Scientist: The target is a bacterial cupin domain-containing protein.

Its sequence: MKYLRNIKPFEAIAMTDMVSHTGNTIASKALIDNDNTEIRFFSFASGESIDKEYYEMETLFVMIEGRAKILYNENDEVIINKGDIVAMEADIDYGVEALTDVKLFNILVKA

The starting minibinder: MEIRVYAENGRIFVEVDDDVVLLFLKGRRLVGELDPEKYDPEERLEVAEAIAAWVSENRELFGGKLPTVVVNEDIKIYLR

Co-folded model of the target and the binder:
Amino acid sequence: MKYLRNIKPFEAIAMTDMVSHTGNTIASKALIDNDNTEIRFFSFASGESIDKEYYEMETLFVMIEGRAKILYNENDEVIINKGDIVAMEADIDYGVEALTDVKLFNILVKA
Amino acid sequence: MEIRVYAENGRIFVEVDDDVVLLFLKGRRLVGELDPEKYDPEERLEVAEAIAAWVSENRELFGGKLPTVVVNEDIKIYLR
């Protein structure tokens, strides 16, 4: 692979198998992470969360398994369920709280 | 694969078989680098999980919030 990493070409892989956590943690694996693009797969244990942080890029969340709450700005939230996509504007703070065991990926972009 | 994490003289190391890797505390991240030609993504994840377990067992060394474990910028384990 020339640009993507941590994935074999020409082989199908179930999205739920991209990364798995151990214990009460969150594990993640990036397929690409540079100044303009990040694609990252996550596995959350139920009840685990990533605190709100600032993200310059636009974010697309893709829910593979489970249910999560995306917390953004000061007091806003949106629920993301299996099969959902949620887009986030650039230049905002957001965090993610797993309401069940969760598998999701996100894509962060700017031009 | 044999993995041992330890602190010595204010520094944190991970031994992976015969390799010894110094970990760097950079802000809220504990960062390590493994040779990607020698260690595939699953092996690097296994090392990252071992580091994360050690951090959780040694939280007094990190004060308040535990650092995120980062291996080769690609693998991240988030702790509370």

Colleague: All the structures and outcomes here are computed predictions, not measurements.

Scientist: Is the binder predicted to bind better with K76Q?

Colleague: No, worse. The binder's K76 sits in a strand, pairing its backbone with target S28 and resting against target R40 despite their like charges. The mutant has no reliable placement on the target, so its contacts can't explain the loss.

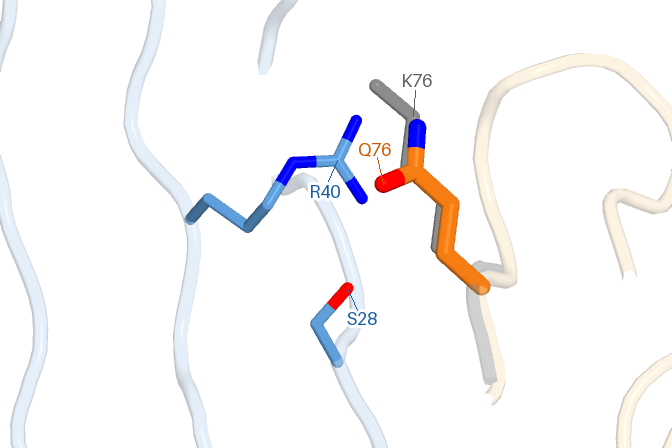
K76Q, with the old side chain gray, the new one orange, and target S28 and R40 blue. The close-ups each come from a single predicted structure, whose polar contacts are dashed; the discussion ignores those that don't recur across predictions.

Scientist: Quick check on P41S: predicted gain, loss, or wash?

Colleague: A large gain, and it becomes the running best. Proline at this helix position lies against target N6. Serine keeps that contact and adds a hydrogen bond to target K29. Proline's side chain cannot make such a bond, which plausibly explains the gain.

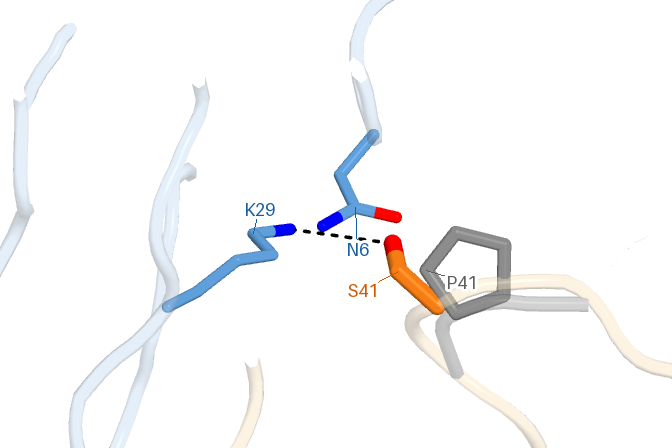
P41S beside target N6 and K29.

Scientist: If we swap in N9K, A53E and I77V, does the modelled hold change?

Colleague: Not really, so none is kept. Binder positions 9, in a loop, and 53, in the helix, make no lasting target contact before or after. On the strand, the smaller V77 keeps target T25 but gives up target A27, which suggests that contact is dispensable.

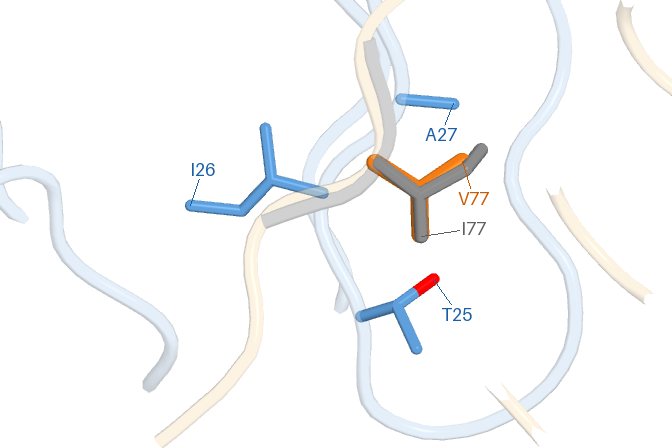
I77V with target T25, I26 and A27.

Scientist: Is binding expected to improve with D74N, I77Y and R80N?

Colleague: No, it is far worse. In the running best, binder D74 hydrogen-bonds to target N6, I77 lies against target T25 and A27, and R80 forms a salt bridge with target E48. The mutant removes two charges and adds a bulky ring, but its position is uncertain and the blame can't be divided.

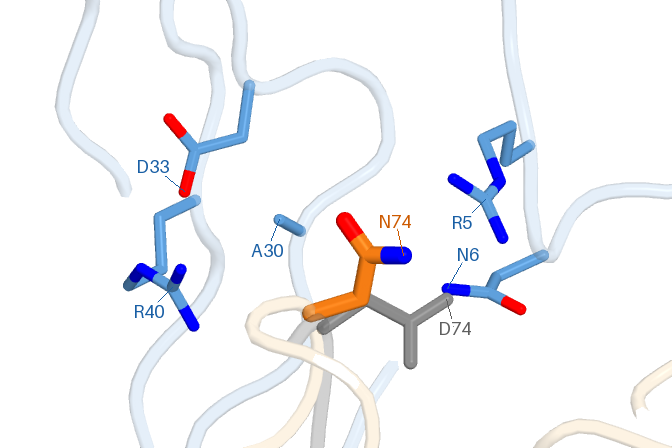
D74N near target R5, N6, A30, D33 and R40.

Scientist: What's the prediction for D74Y alone: gain, loss, or wash?

Colleague: A loss. Tyrosine keeps the backbone bonds to target A30 and R40 and spreads over target R5, A30, I32 and D33. However, the hydrogen bond to target N6 goes, and binder I75 leaves target K29. The extra surface apparently doesn't repay those losses.

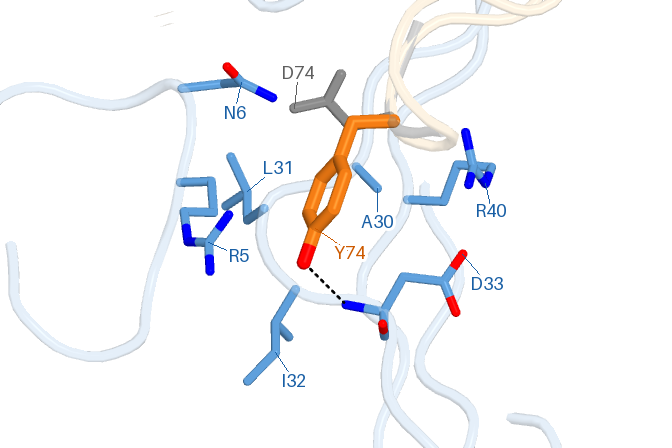
D74Y among target R5, N6, A30, I32 and D33.

Scientist: With E73D, does the binder hold on any differently in the model?

Colleague: It's about the same, and E73 stays. Either residue in this binder loop bonds to target R40 through its backbone, so shortening the side chain probably matters little.

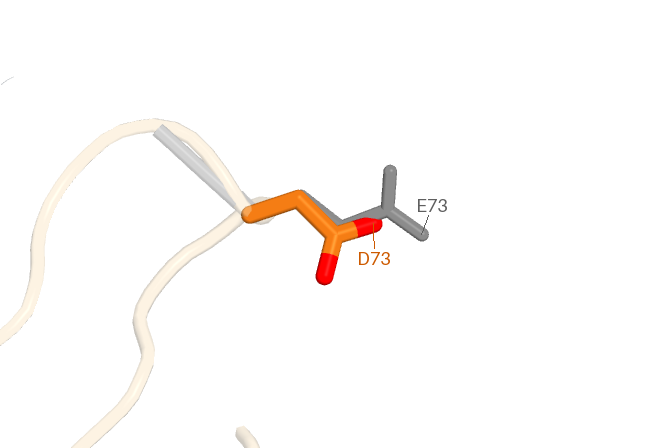
E73D, with no target residue near enough to draw.

Scientist: Do E49R, E73P and K76P give better predicted binding?

Colleague: No, far worse, with no dependable bound arrangement. Binder E49 only grazes target S20 through T22, but E73 and K76 make backbone bonds to target R40 and S28, respectively. Proline lacks a backbone amide hydrogen and could disrupt the strand pairing, though no single change is isolated.

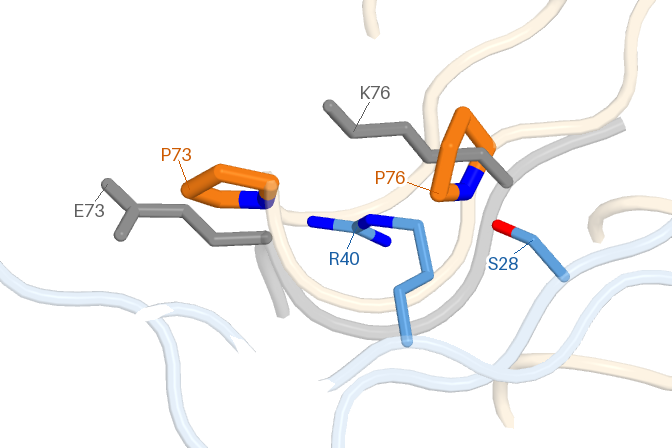
K76P and E73P with target S28 and R40.

Scientist: And D74N by itself: computed gain, loss, or wash?

Colleague: A large loss. The backbone bonds to target A30 and R40 survive, but the hydrogen bond to target N6 and the packing against A30 disappear. Binder I75 again loses target K29. Asparagine is nearly aspartate's size, so charge and hydrogen-bonding pattern seem to matter here. Tyrosine may suffer less because its packing partly compensates.

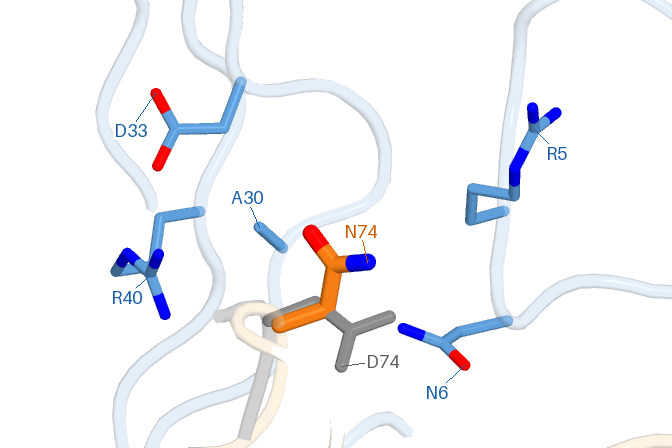
D74N with target R5, N6, A30, D33 and R40.

Scientist: If we put in E49H, S56Q and I77V, does the predicted grip differ?

Colleague: Yes, it holds on better, and all three join P41S in the running best. Where glutamate only skims a target loop, H49 hydrogen-bonds to that loop's S20 backbone and to T22, and nestles against H21 and T22. Binder Q56 brushes target T25, V77 keeps T25 while losing target A27, and binder L79 now meets T25 too. Histidine's ring, able both to pack and to hydrogen-bond, looks well suited, but the credit belongs to the set.

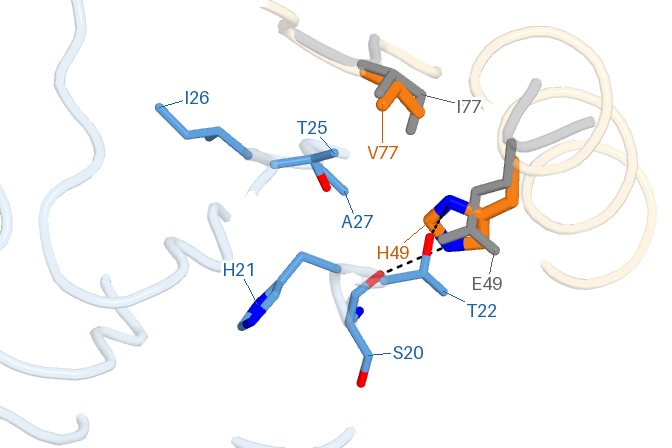
E49H and I77V with target S20, H21, T22, T25 and A27.

Scientist: Does E73T bind better in the prediction?

Colleague: No, about the same, so it isn't kept. Threonine makes the same backbone bond to target R40. As with aspartate, the side chain seems to matter little, even with its charge gone.

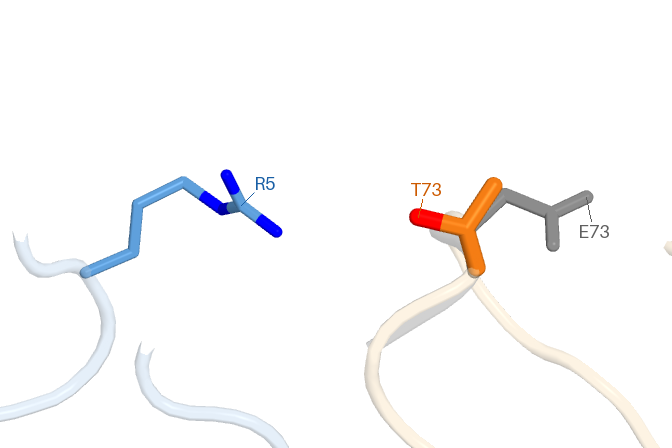
E73T near target R5.

Scientist: Quick check on E42D: expected gain, loss, or wash?

Colleague: A wash, and E42 stays. Either acid reaches from the binder's helix to form a salt bridge with target K29, which may be why they are interchangeable. Binder S41 gains packing against K29 while E73 loses its bond to target R40, with no clear net effect.

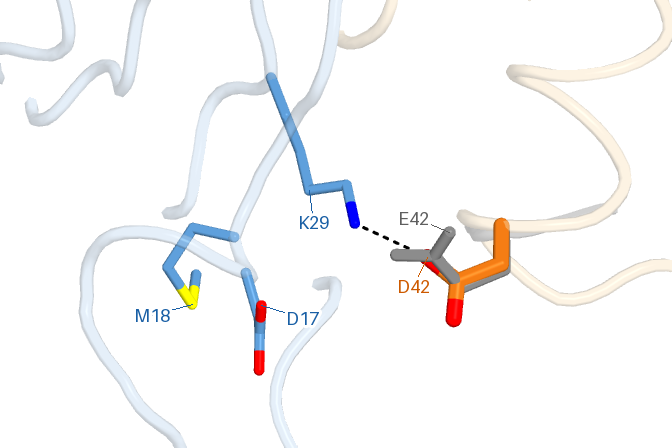
E42D with target D17, M18 and K29.

Scientist: Would S41H, H49S and K76D alter the modelled hold?

Colleague: Yes, it weakens greatly. Binder H41 still contacts target N6 and K29, and D76 turns a like-charge pairing with target R40 into a salt bridge. But binder S49 hardly reaches target T22, giving up histidine's bonds. Binder E42 also loses its bridge to K29, E73 its bond to R40, and D74 its packing against target A30. One attractive new charge pair doesn't ensure a better interface.

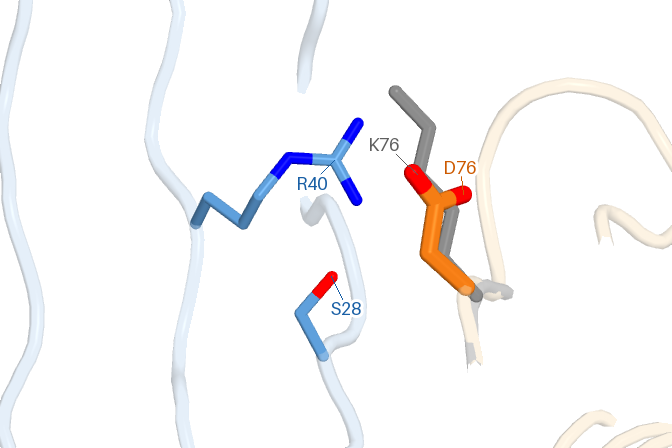
K76D beside target S28 and R40.

Scientist: Is the binder predicted to do better with L79Y?

Colleague: No, far worse. Leucine in this binder loop rests on target T25, whereas tyrosine leaves it and only grazes target N24 and E48. Binder Y78 also loses target F42, and E73 its bond to target R40. The larger ring probably fits poorly and unsettles its neighbor.

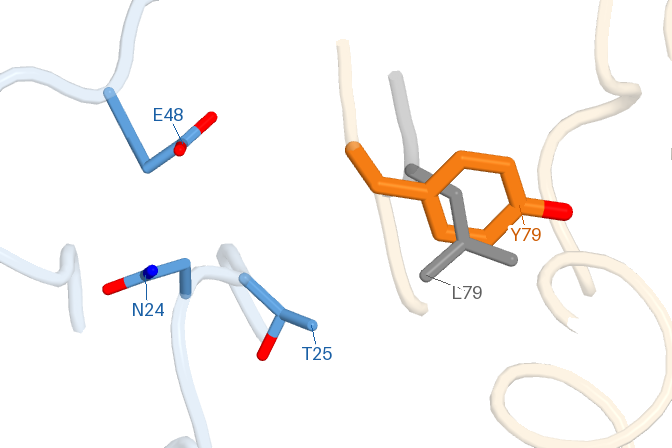
L79Y with target N24, T25 and E48.

Scientist: E42L, D74Y and I75L together: predicted gain, loss, or wash?

Colleague: A loss. Binder L42 cannot form the salt bridge to target K29 and makes no lasting contact, though L75 still lies against K29. Y74 covers target R5 and A30 through D33, but forfeits the salt bridge to R5 and hydrogen bond to target N6 that aspartate makes in the running best. Binder E73's backbone bond goes too. The missing polar contacts are a plausible shared cause.

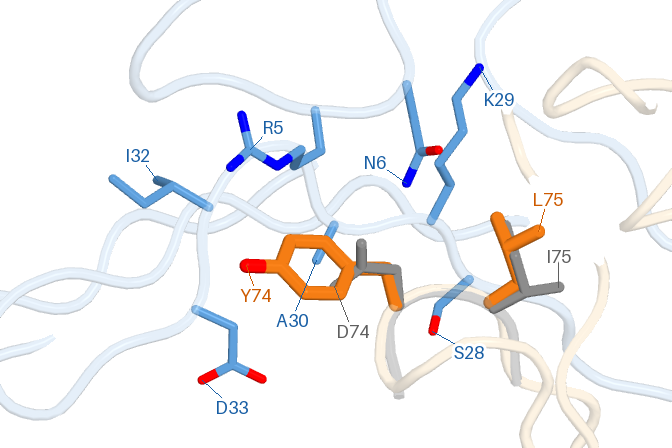
D74Y and I75L with target R5, N6, K29, A30, I32 and D33.

Scientist: If we swap in Q56G, D74E and K76Y, is the hold expected to change?

Colleague: Yes, it loosens. Binder E74 keeps its bonds to target R5 and N6 but no longer packs against target A30. Y76 preserves the contacts with target S28 and R40, without the like charge. G56 loses a faint touch on target T25, and glycine tends to destabilize helices. Binder E73, I75 and L79 also lose their contacts, so the cost may be spread widely.

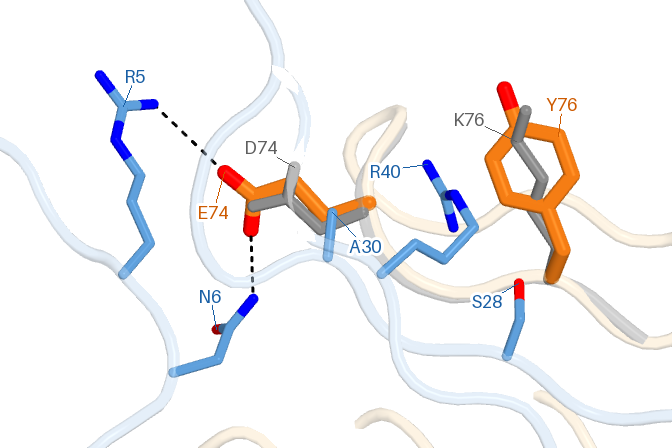
D74E and K76Y with target R5, N6, S28, A30 and R40.

Scientist: Does computed binding improve with L45F, E73K and V77A?

Colleague: No, it is far worse. Binder L45 and V77 normally sit against target V19 and T25, respectively. The mutant enlarges one, shrinks the other, and reverses the charge at binder position 73, whose backbone bonds to target R40. It can't be placed with confidence, so the cause stays open.

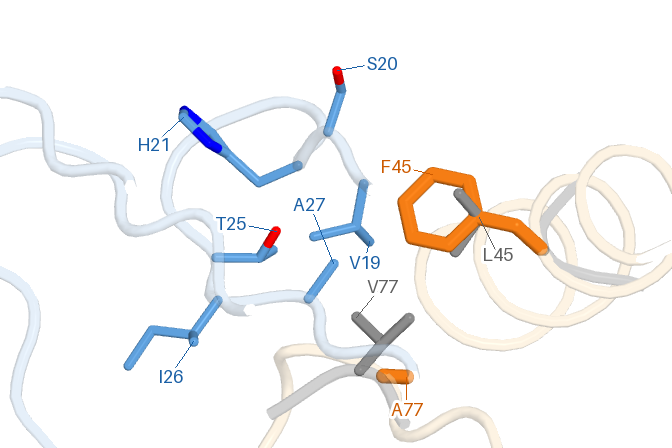
L45F and V77A laid onto the earlier design's pose, near target V19, S20, T25 and A27.

Scientist: How about H49E, V77I and Y78R: modelled gain, loss, or wash?

Colleague: A loss. Binder E49 has only glancing contacts in place of histidine's hydrogen bonds, while I77 still meets target T25. R78 keeps the backbone pairing and packing with target I26, reaches target I50 and forms a salt bridge with target E53. It gives up tyrosine's contacts with target A27, S28 and F42, and binder L45 and E73 lose theirs too. Losing either ring could contribute.

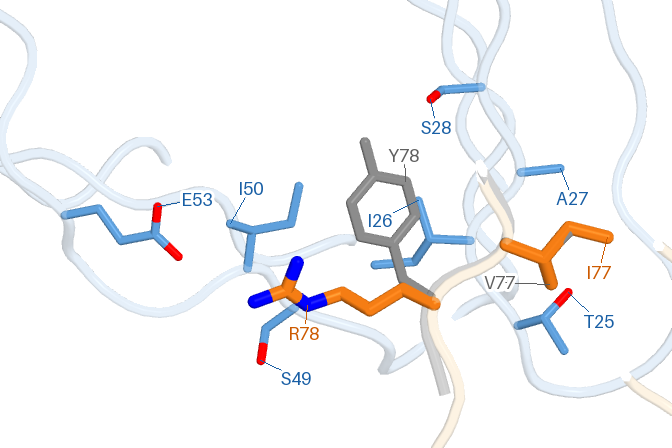
Y78R and V77I with target T25, I26, A27, S28, I50 and E53.

Scientist: With L45E, H49Q and K76Q, is the predicted grip any different?

Colleague: Yes, it is weaker. Binder E45 trades target V19 for a salt bridge with target K29, but binder E42 loses its own, so the acids may be competing. Q49 only skims the loop that histidine bonds to, and Q76 keeps its backbone pairing with target S28 but leaves target R40. Binder S41 gains packing against K29, while D74 loses it against target A30. The running best stands.

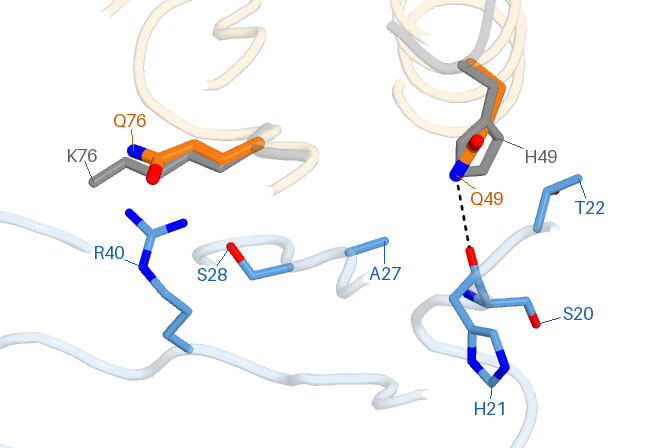
H49Q and K76Q with target S20, H21, T22, S28 and R40.

Scientist: Which design comes out best overall?

Colleague: The one carrying P41S, E49H, S56Q and I77V. It is predicted to bind far better than the start, with a confidently modelled interface.

Its sequence: MEIRVYAENGRIFVEVDDDVVLLFLKGRRLVGELDPEKYDSEERLEVAHAIAAWVQENRELFGGKLPTVVVNEDIKVYLR

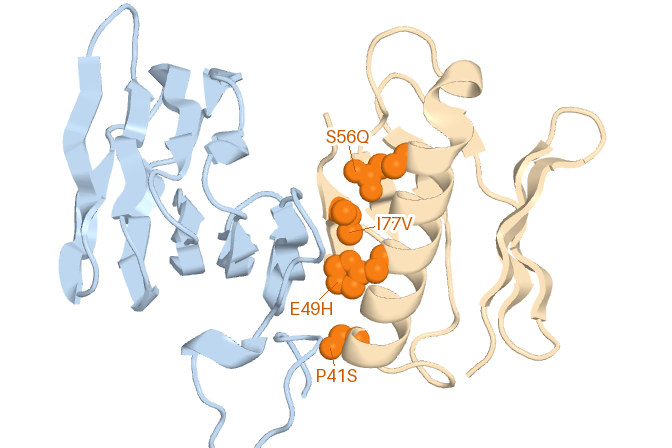
The final complex, with the target pale blue, the binder pale orange, and side chains that differ from the start as orange spheres.

Scientist: So what does this target want from a binder?

Colleague: The predictions favor a binder strand whose positions 74, 76 and 78 pair backbones with target A30, S28 and I26. Aspartate is preferred at 74, facing target R5 and N6, and lysine beats glutamine at 76 despite nearby target R40. Binder Y78 covers target I26 through S28 and F42, while V77 and L79 put modest aliphatic side chains against target T25. Binder I75 rests on target K29, and R80 pairs with target E48.

On the binder's helix, they favor serine at 41 and either acid at 42, both engaging target K29. The best design also has R44 bonding to target N6, L45 against target V19 and H49 bonding to target S20 and T22, though none of those is tested alone. Binder position 73 accepts glutamate, aspartate or threonine.

They argue against asparagine or tyrosine at binder position 74, tyrosine at 79, and probably proline in the pairing strand. Mutants that gain a salt bridge while shedding existing packing and hydrogen bonds are also predicted to bind worse.